# Mutating an antibody Fv against a bacterial pyridoxamine 5'-phosphate oxidase N-terminal domain-containing protein

Target sequence: MAETPSTQQFEFLAKPNPSVMATLRKDGTPVTVATWYLLEGDRIRFNLDASRVRLQHLKRDPRVSLTVLADGDWYSHVSIQGRVVEIADDPELEGIDKISRHYTGNPYPVRDQPRVDVWISIDKVHGWGATAK

Starting Fv: VH: DVQLQESGPSLVKPSQTLSLTCSVTGDSSTILAWSWIRKFPGNRLEYMGYVLLQGNPYYNPSLKSRISITRDTSKNQYYLDLNSVTTEDTATYYCANGSLKYWGQGTLVTVSA VL: DIVLTQSPATLSVTPGNSVSLSCRASQSVKQELHWYQQKSHESPRLLIKAASERLSGIPSRFSGSGSGTDFTLSINSVETEDFGMYFCQQTYKLPSTFGGGTKLEIK

The predicted pose of the binder on its target:
Amino acid sequence: MAETPSTQQFEFLAKPNPSVMATLRKDGTPVTVATWYLLEGDRIRFNLDASRVRLQHLKRDPRVSLTVLADGDWYSHVSIQGRVVEIADDPELEGIDKISRHYTGNPYPVRDQPRVDVWISIDKVHGWGATAK
Amino acid sequence: DVQLQESGPSLVKPSQTLSLTCSVTGDSSTILAWSWIRKFPGNRLEYMGYVLLQGNPYYNPSLKSRISITRDTSKNQYYLDLNSVTTEDTATYYCANGSLKYWGQGTLVTVSA
Amino acid sequence: DIVLTQSPATLSVTPGNSVSLSCRASQSVKQELHWYQQKSHESPRLLIKAASERLSGIPSRFSGSGSGTDFTLSINSVETEDFGMYFCQQTYKLPSTFGGGTKLEIK
């Protein structure tokens, strides 16, 4: 059952904050990676190099955990549990460009790597500090 | 807040390399890309390129064989090198963050014999 | 490269009057169009991002509108501090490009 983030949690997630994504290997071992994300309505979008092992984890096991931290504030963060709901090729690089503009103000500079968009649902949301409710 | 400051020569001879430094002070923890922009006489702005914090650069194709943008994150400094300059490279050079919200004061570089 | 054409090149206005500045793109930039002010001897100042999002600290008399290829910066009741150059910029496709500018000057 999907949870709707609070207004404060949506505002926090809408900022280009640093995040850590957790995915699962075949044997259930959790793996984490720092990554960019983009809040799109009630879903979270990621964009990956198509060669990343993380993409294979997501195709096999849709469970994802995401922690988003306030830059410079260890005590404000939002944790999300979600599931992959869509995976799509990004052949025109529009997905990575949209995320890149959100974080850097510019389209992504690397143009010759195949990329893939991944969307997850927001199933559970927990906030700390300024985002606690 | 964050402050950016350009430094380097104000006069460069044709065929030389123009080298500028952008020094960043204050809280830059939210900044993931640094850009170089120049303004020609006559108020024309040109986006020269940028570098991501992780080191990946982008260069405007109009400059691609002559330009290098690099960084030293330990010094919080970002560098522009423009090779083989001509008088047409005379401009005010600015460093800025990726979204062009924060700008240095600008430095006029004149290319003349 | 996406060409941004700003018009008019110069606007003369009496303080208190309202103005609109145009920026037209040679192809769609969707909403990735930004507006800057640059006064004499100063660095450019970002006013509006993403066509219509006014930055914090920018007076409410500034507003942006448009999408695709046609964009407008509006200044209601121009104040003397508003005189200077105005530039648009697109970040939809690389390389990012700027318009040629509109000079806003006192009539």

The site combines the target's helical residues E94 and R101 to T104 with loops carrying P16, D71, G72, G105 to P107, and P109. Antibody residues carry H: (heavy) or L: (light), target residues have no prefix, and numbering is sequential along each chain.

All structures and binding effects here come from computation, not measurement. Each variant is made from the incumbent, the best design so far, and compared with it.

## H:L32K and L:L94W

Q: Is predicted binding better after H:L32K and L:L94W, or not?

A: Better, yes, and this becomes the incumbent. In CDR-H1, H:K32 keeps leucine's contact with Y103, reaches P16 and forms a salt bridge with D71. In CDR-L3, H-bond-capable, bulkier tryptophan lies against N106, whereas L:L94 met P107. The new charge pair plausibly helps offset contacts lost by H:Y50 and H:L52 around P107 and P109, though neither mutation is tested alone.

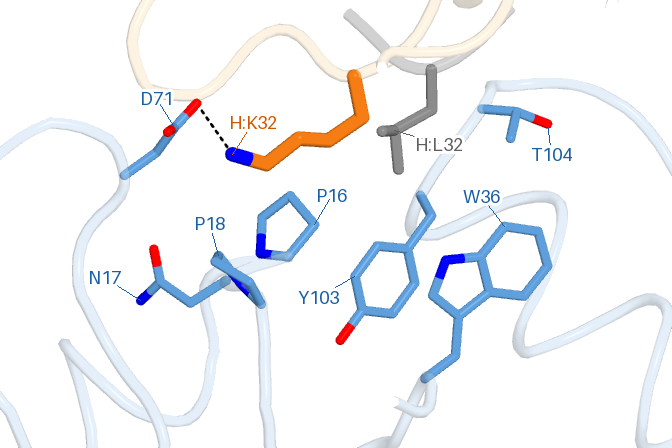
H:L32K near P16, D71 and Y103, with the old side chain gray, the new one orange and target residues blue. These views use one predicted model apiece and draw its polar contacts as dashes; only those that persist from model to model count as bonds in the text.

## H:G98L and L:Y92L

Q: Before I order H:G98L with L:Y92L, are they predicted to hurt binding?

A: Yes, severely. In the incumbent, H:G98 of CDR-H3 skims T104 to N106, and the L:Y92 backbone hydrogen-bonds to R101. The variant cannot be placed reliably on the target, so crowding by leucine where glycine sat is only a guess.

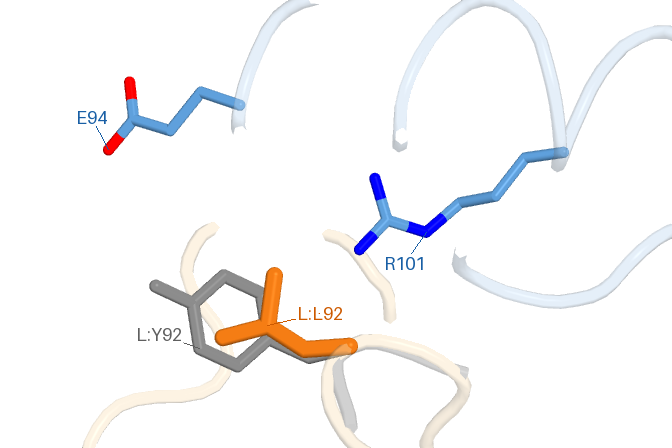
L:Y92L near E94 and R101, with the variant laid onto the incumbent's pose.

## H:S29E, H:K32F and H:A33Q

Q: Where does the variant with H:S29E, H:K32F and H:A33Q stand in predicted binding?

A: Far behind the incumbent. H:F32 rests on P16, P18 and Y103 but cannot form the salt bridge. H:E29 loses serine's contact with D71, perhaps through repulsion. H:Q33 adds hydrogen bonds to T104 and N106, which apparently do not compensate.

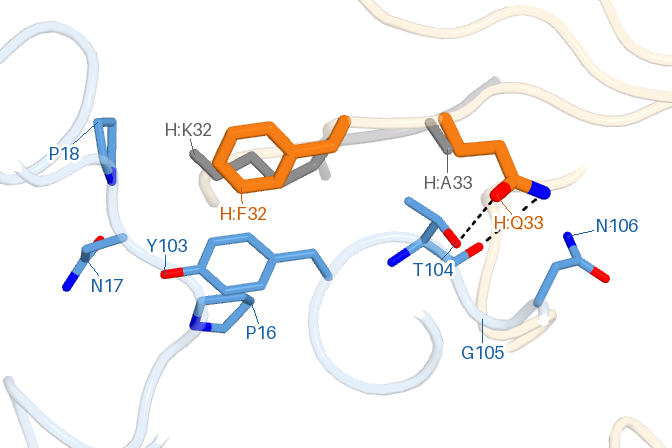
H:K32F and H:A33Q with P16, P18, Y103, T104 and N106.

## H:L52I and H:Y58R

Q: If you tried H:L52I and H:Y58R, what would you anticipate?

A: A decline in modelled binding. In CDR-H2, H:I52 keeps the T104 contact and adds P109. H:R58 lies against P109 as tyrosine did, but brings its positive charge close to R111, a likely source of the penalty.

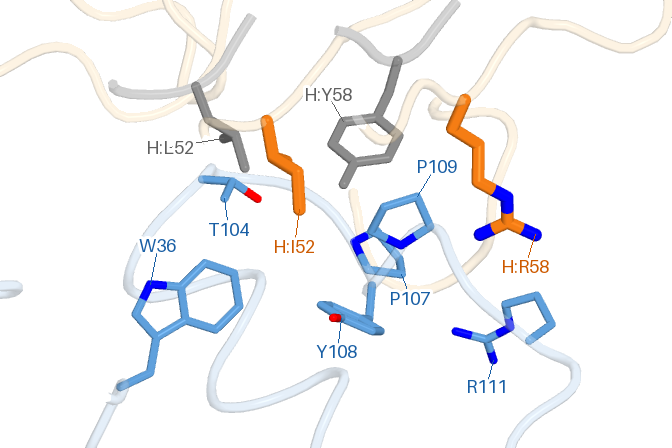
H:Y58R and H:L52I with T104, P109 and R111.

## H:K32R and H:S99K

Q: Does computed binding improve with H:K32R and H:S99K?

A: It does, and both are carried forward. H:R32 retains the D71 salt bridge and Y103 contact while hydrogen-bonding to the P16 backbone. Where serine only grazed T104 and G105, the longer H:K99 reaches H102 and bonds to its backbone. Both side chains are donors suited to backbone carbonyls, so either may contribute.

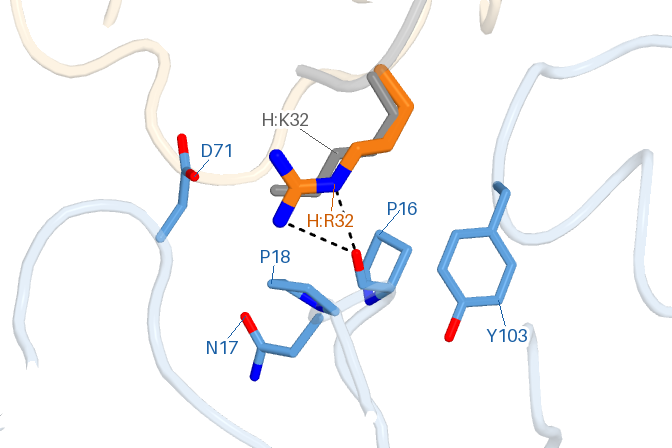
H:K32R beside P16, D71 and Y103.

## H:R32K, H:G98Y and L:Y92I

Q: Before H:R32K, H:G98Y and L:Y92I go on the order sheet, do they hurt?

A: Yes, predicted binding suffers greatly. Neither H:K32 nor H:Y98 holds a stable contact, and L:I92 and L:T91 no longer make backbone bonds to R101, although CDR-H1 gains other contacts with D71 and N17. Lysine has already served well at H:32, so suspicion falls on the other two mutations.

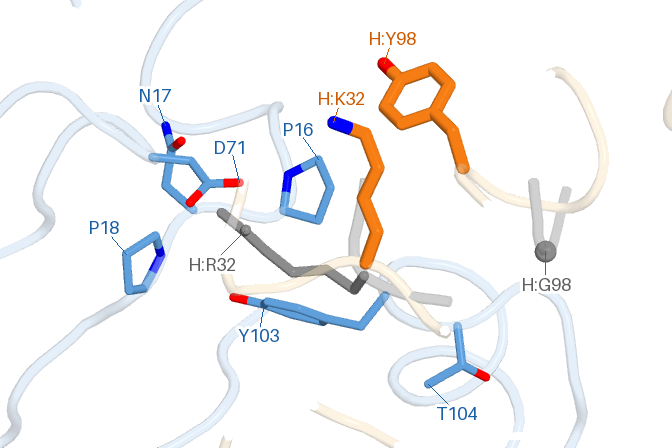
H:R32K and H:G98Y with P16, D71, Y103 and T104.

## H:R32K and L:T91V

Q: Where do H:R32K and L:T91V leave the design relative to the incumbent?

A: About level in predicted binding, so the incumbent stays. H:K32 gives up the P16 hydrogen bond but keeps D71 and Y103. L:V91 bonds to R101 through its backbone just as threonine did, which needs no side-chain hydroxyl.

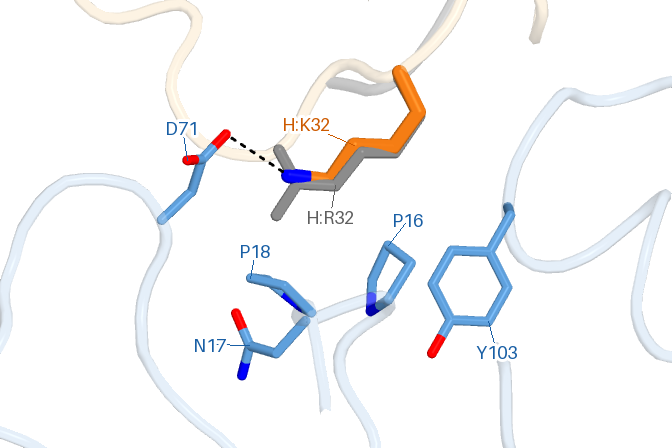
H:R32K near P16, D71 and Y103.

## H:S29H and L:S96E

Q: What would you expect from H:S29H with L:S96E?

A: Weaker computed binding. Both serines only brush the target, whereas H:H29 settles against D71 and L:E96 against N106 and P107. However, L:W94 loses N106. Enclosing a carboxylate beside this uncharged stretch may cost more than the new contacts return.

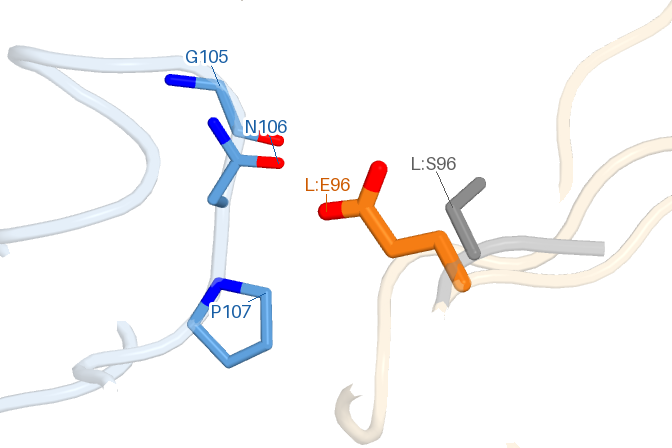
L:S96E beside G105, N106 and P107.

## H:R32Y, H:Y50Q and H:K99N

Q: Is binding predicted to be better after H:R32Y, H:Y50Q and H:K99N?

A: No, far worse. H:Y32 keeps the P16 bond and covers P16 to P18 and Y103, but the salt bridge disappears. H:Q50 trades ring contact with N106 for a bond to the T104 backbone, and the shorter H:N99 loses H102. Any of these losses could matter.

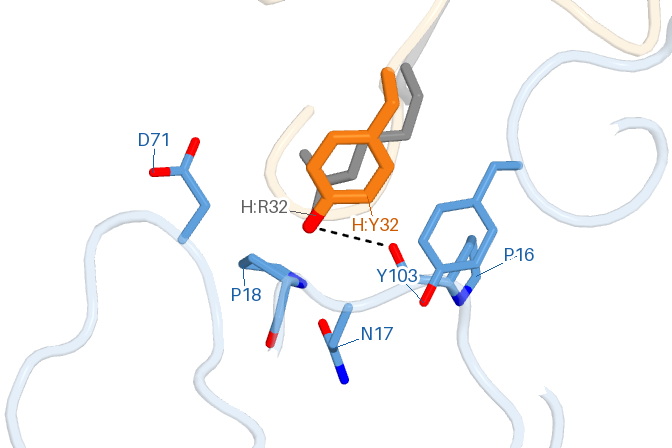
H:R32Y among P16, N17, P18, D71 and Y103.

## L:Y92D and L:S96D

Q: If I order L:Y92D with L:S96D, should I expect harm?

A: Yes, modelled binding suffers. L:D92 loses the backbone bond to R101 and sits near the target's acidic D97. L:D96, like serine, makes only glancing contact around N106. Neither aspartate gains a salt bridge to repay the likely cost of shedding water.

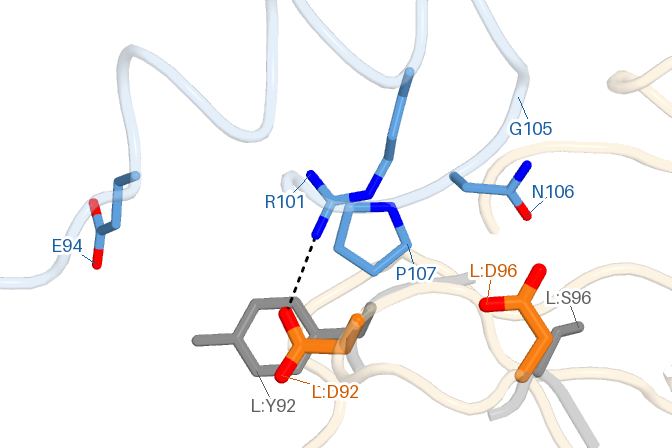
L:Y92D and L:S96D with R101, G105, N106 and P107.

## H:K99H, L:E32D and L:K93V

Q: How does the variant with H:K99H, L:E32D and L:K93V compare with the incumbent?

A: It is predicted to be roughly level, and is not adopted. H:H99 preserves the bond to the H102 backbone and adds one to that of R101. In CDR-L1, L:D32 maintains glutamate's salt bridge with R101, while L:93 stays at the fringe of P107. The main interactions seem to survive in similar form.

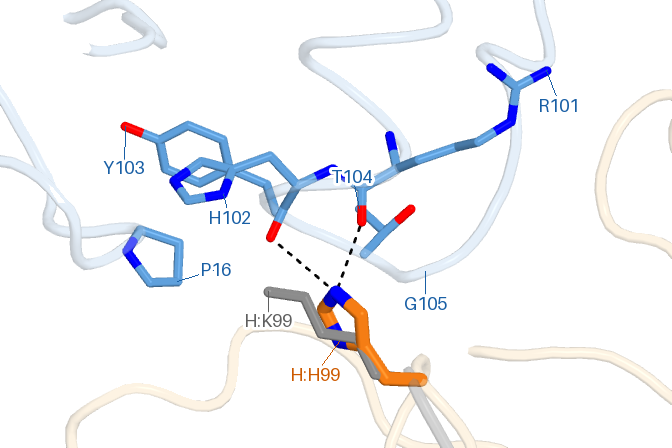
H:K99H near R101, H102, T104 and G105.

## H:Y50D and H:Y58F

Q: What outcome would you anticipate for H:Y50D and H:Y58F?

A: A steep decline in predicted binding. H:F58 still rests on P109, while H:D50 exchanges ring packing against N106 for a hydrogen bond. Replacing a broad aromatic surface with a small charge is the likelier cause, though the pair is not separated.

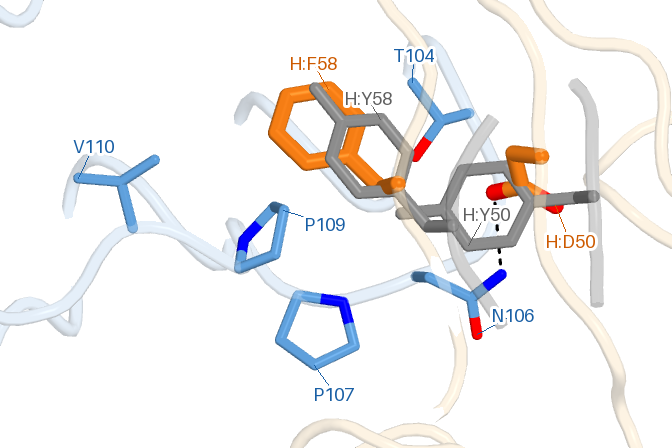
H:Y50D and H:Y58F with N106, P107 and P109.

## H:S29R and L:W94L

Q: Is computed binding better with H:S29R and L:W94L, or not?

A: It is essentially unchanged, and neither is kept. H:R29 reaches G72, and L:L94 returns from N106 to P107. H:Y50 regains its bond to the P107 backbone, while H:K99 stops leaning on H102. These and other shifts appear to balance.

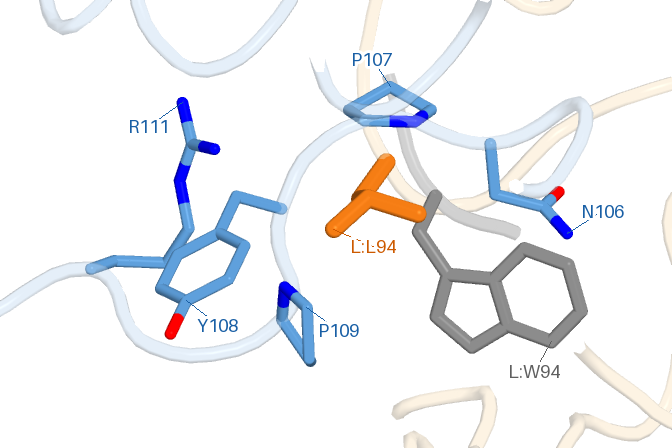
L:W94L near N106, P107 and P109.

## H:T30G, H:R32K and L:T91V

Q: Before I order H:T30G, H:R32K and L:T91V, do they hurt binding?

A: No, they are predicted to help, and all are kept. H:K32 holds P16, D71 and Y103 as arginine did, L:V91 adds packing against R101, and H:S29 closes on D71. H:R32K with L:T91V was neutral, so H:T30G makes the difference in this background. Its own contacts explain little: threonine grazed K15 to N17, and glycine grazes D71. Glycine may let the loop settle more favorably.

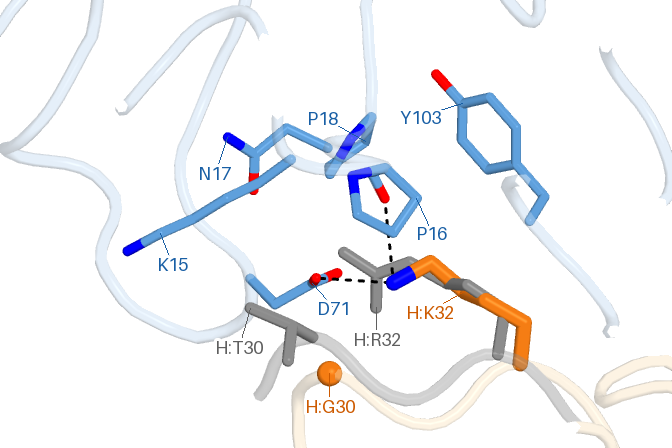
H:R32K and H:T30G with K15, P16, N17, D71 and Y103.

## The resulting design

That last variant is the overall best, with a confidently modelled interface and far better predicted binding than the start. It carries H:T30G, H:L32K, H:S99K, L:T91V and L:L94W.

Its sequence: VH: DVQLQESGPSLVKPSQTLSLTCSVTGDSSGIKAWSWIRKFPGNRLEYMGYVLLQGNPYYNPSLKSRISITRDTSKNQYYLDLNSVTTEDTATYYCANGKLKYWGQGTLVTVSA VL: DIVLTQSPATLSVTPGNSVSLSCRASQSVKQELHWYQQKSHESPRLLIKAASERLSGIPSRFSGSGSGTDFTLSINSVETEDFGMYFCQQVYKWPSTFGGGTKLEIK

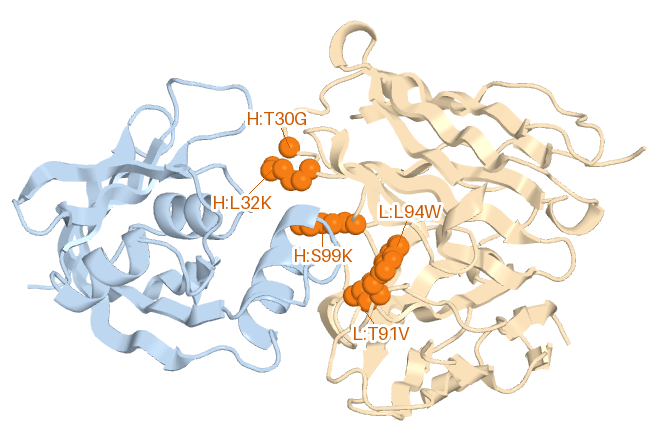
The whole complex, with the target pale blue, the binder pale orange and side chains that differ from the start as orange spheres.

## What this target wants

The predictions favor complementary charges: lysine or arginine at H:32 for D71, an acid at L:32 for R101, and the unvaried L:K30 opposite E94. They also favor a donor at H:99, lysine or histidine, that reaches the H102 backbone, and glycine at H:30 alongside H:K32 and L:V91.

The backbones of L:91 and L:92 hold R101, while H:A33 and H:L52 cover T104. Aromatic H:Y47, H:Y50 and H:Y58 meet N106 and P109, and L:94 appears to accept tryptophan or leucine.

The predictions disfavor variants with aromatics at H:32, bulk at H:98, loss of tyrosine at H:50 or L:92, acids at L:96, or a positive charge near R111. Each warning is inferred from combined mutations, and several of those variants show that added contacts need not improve predicted binding.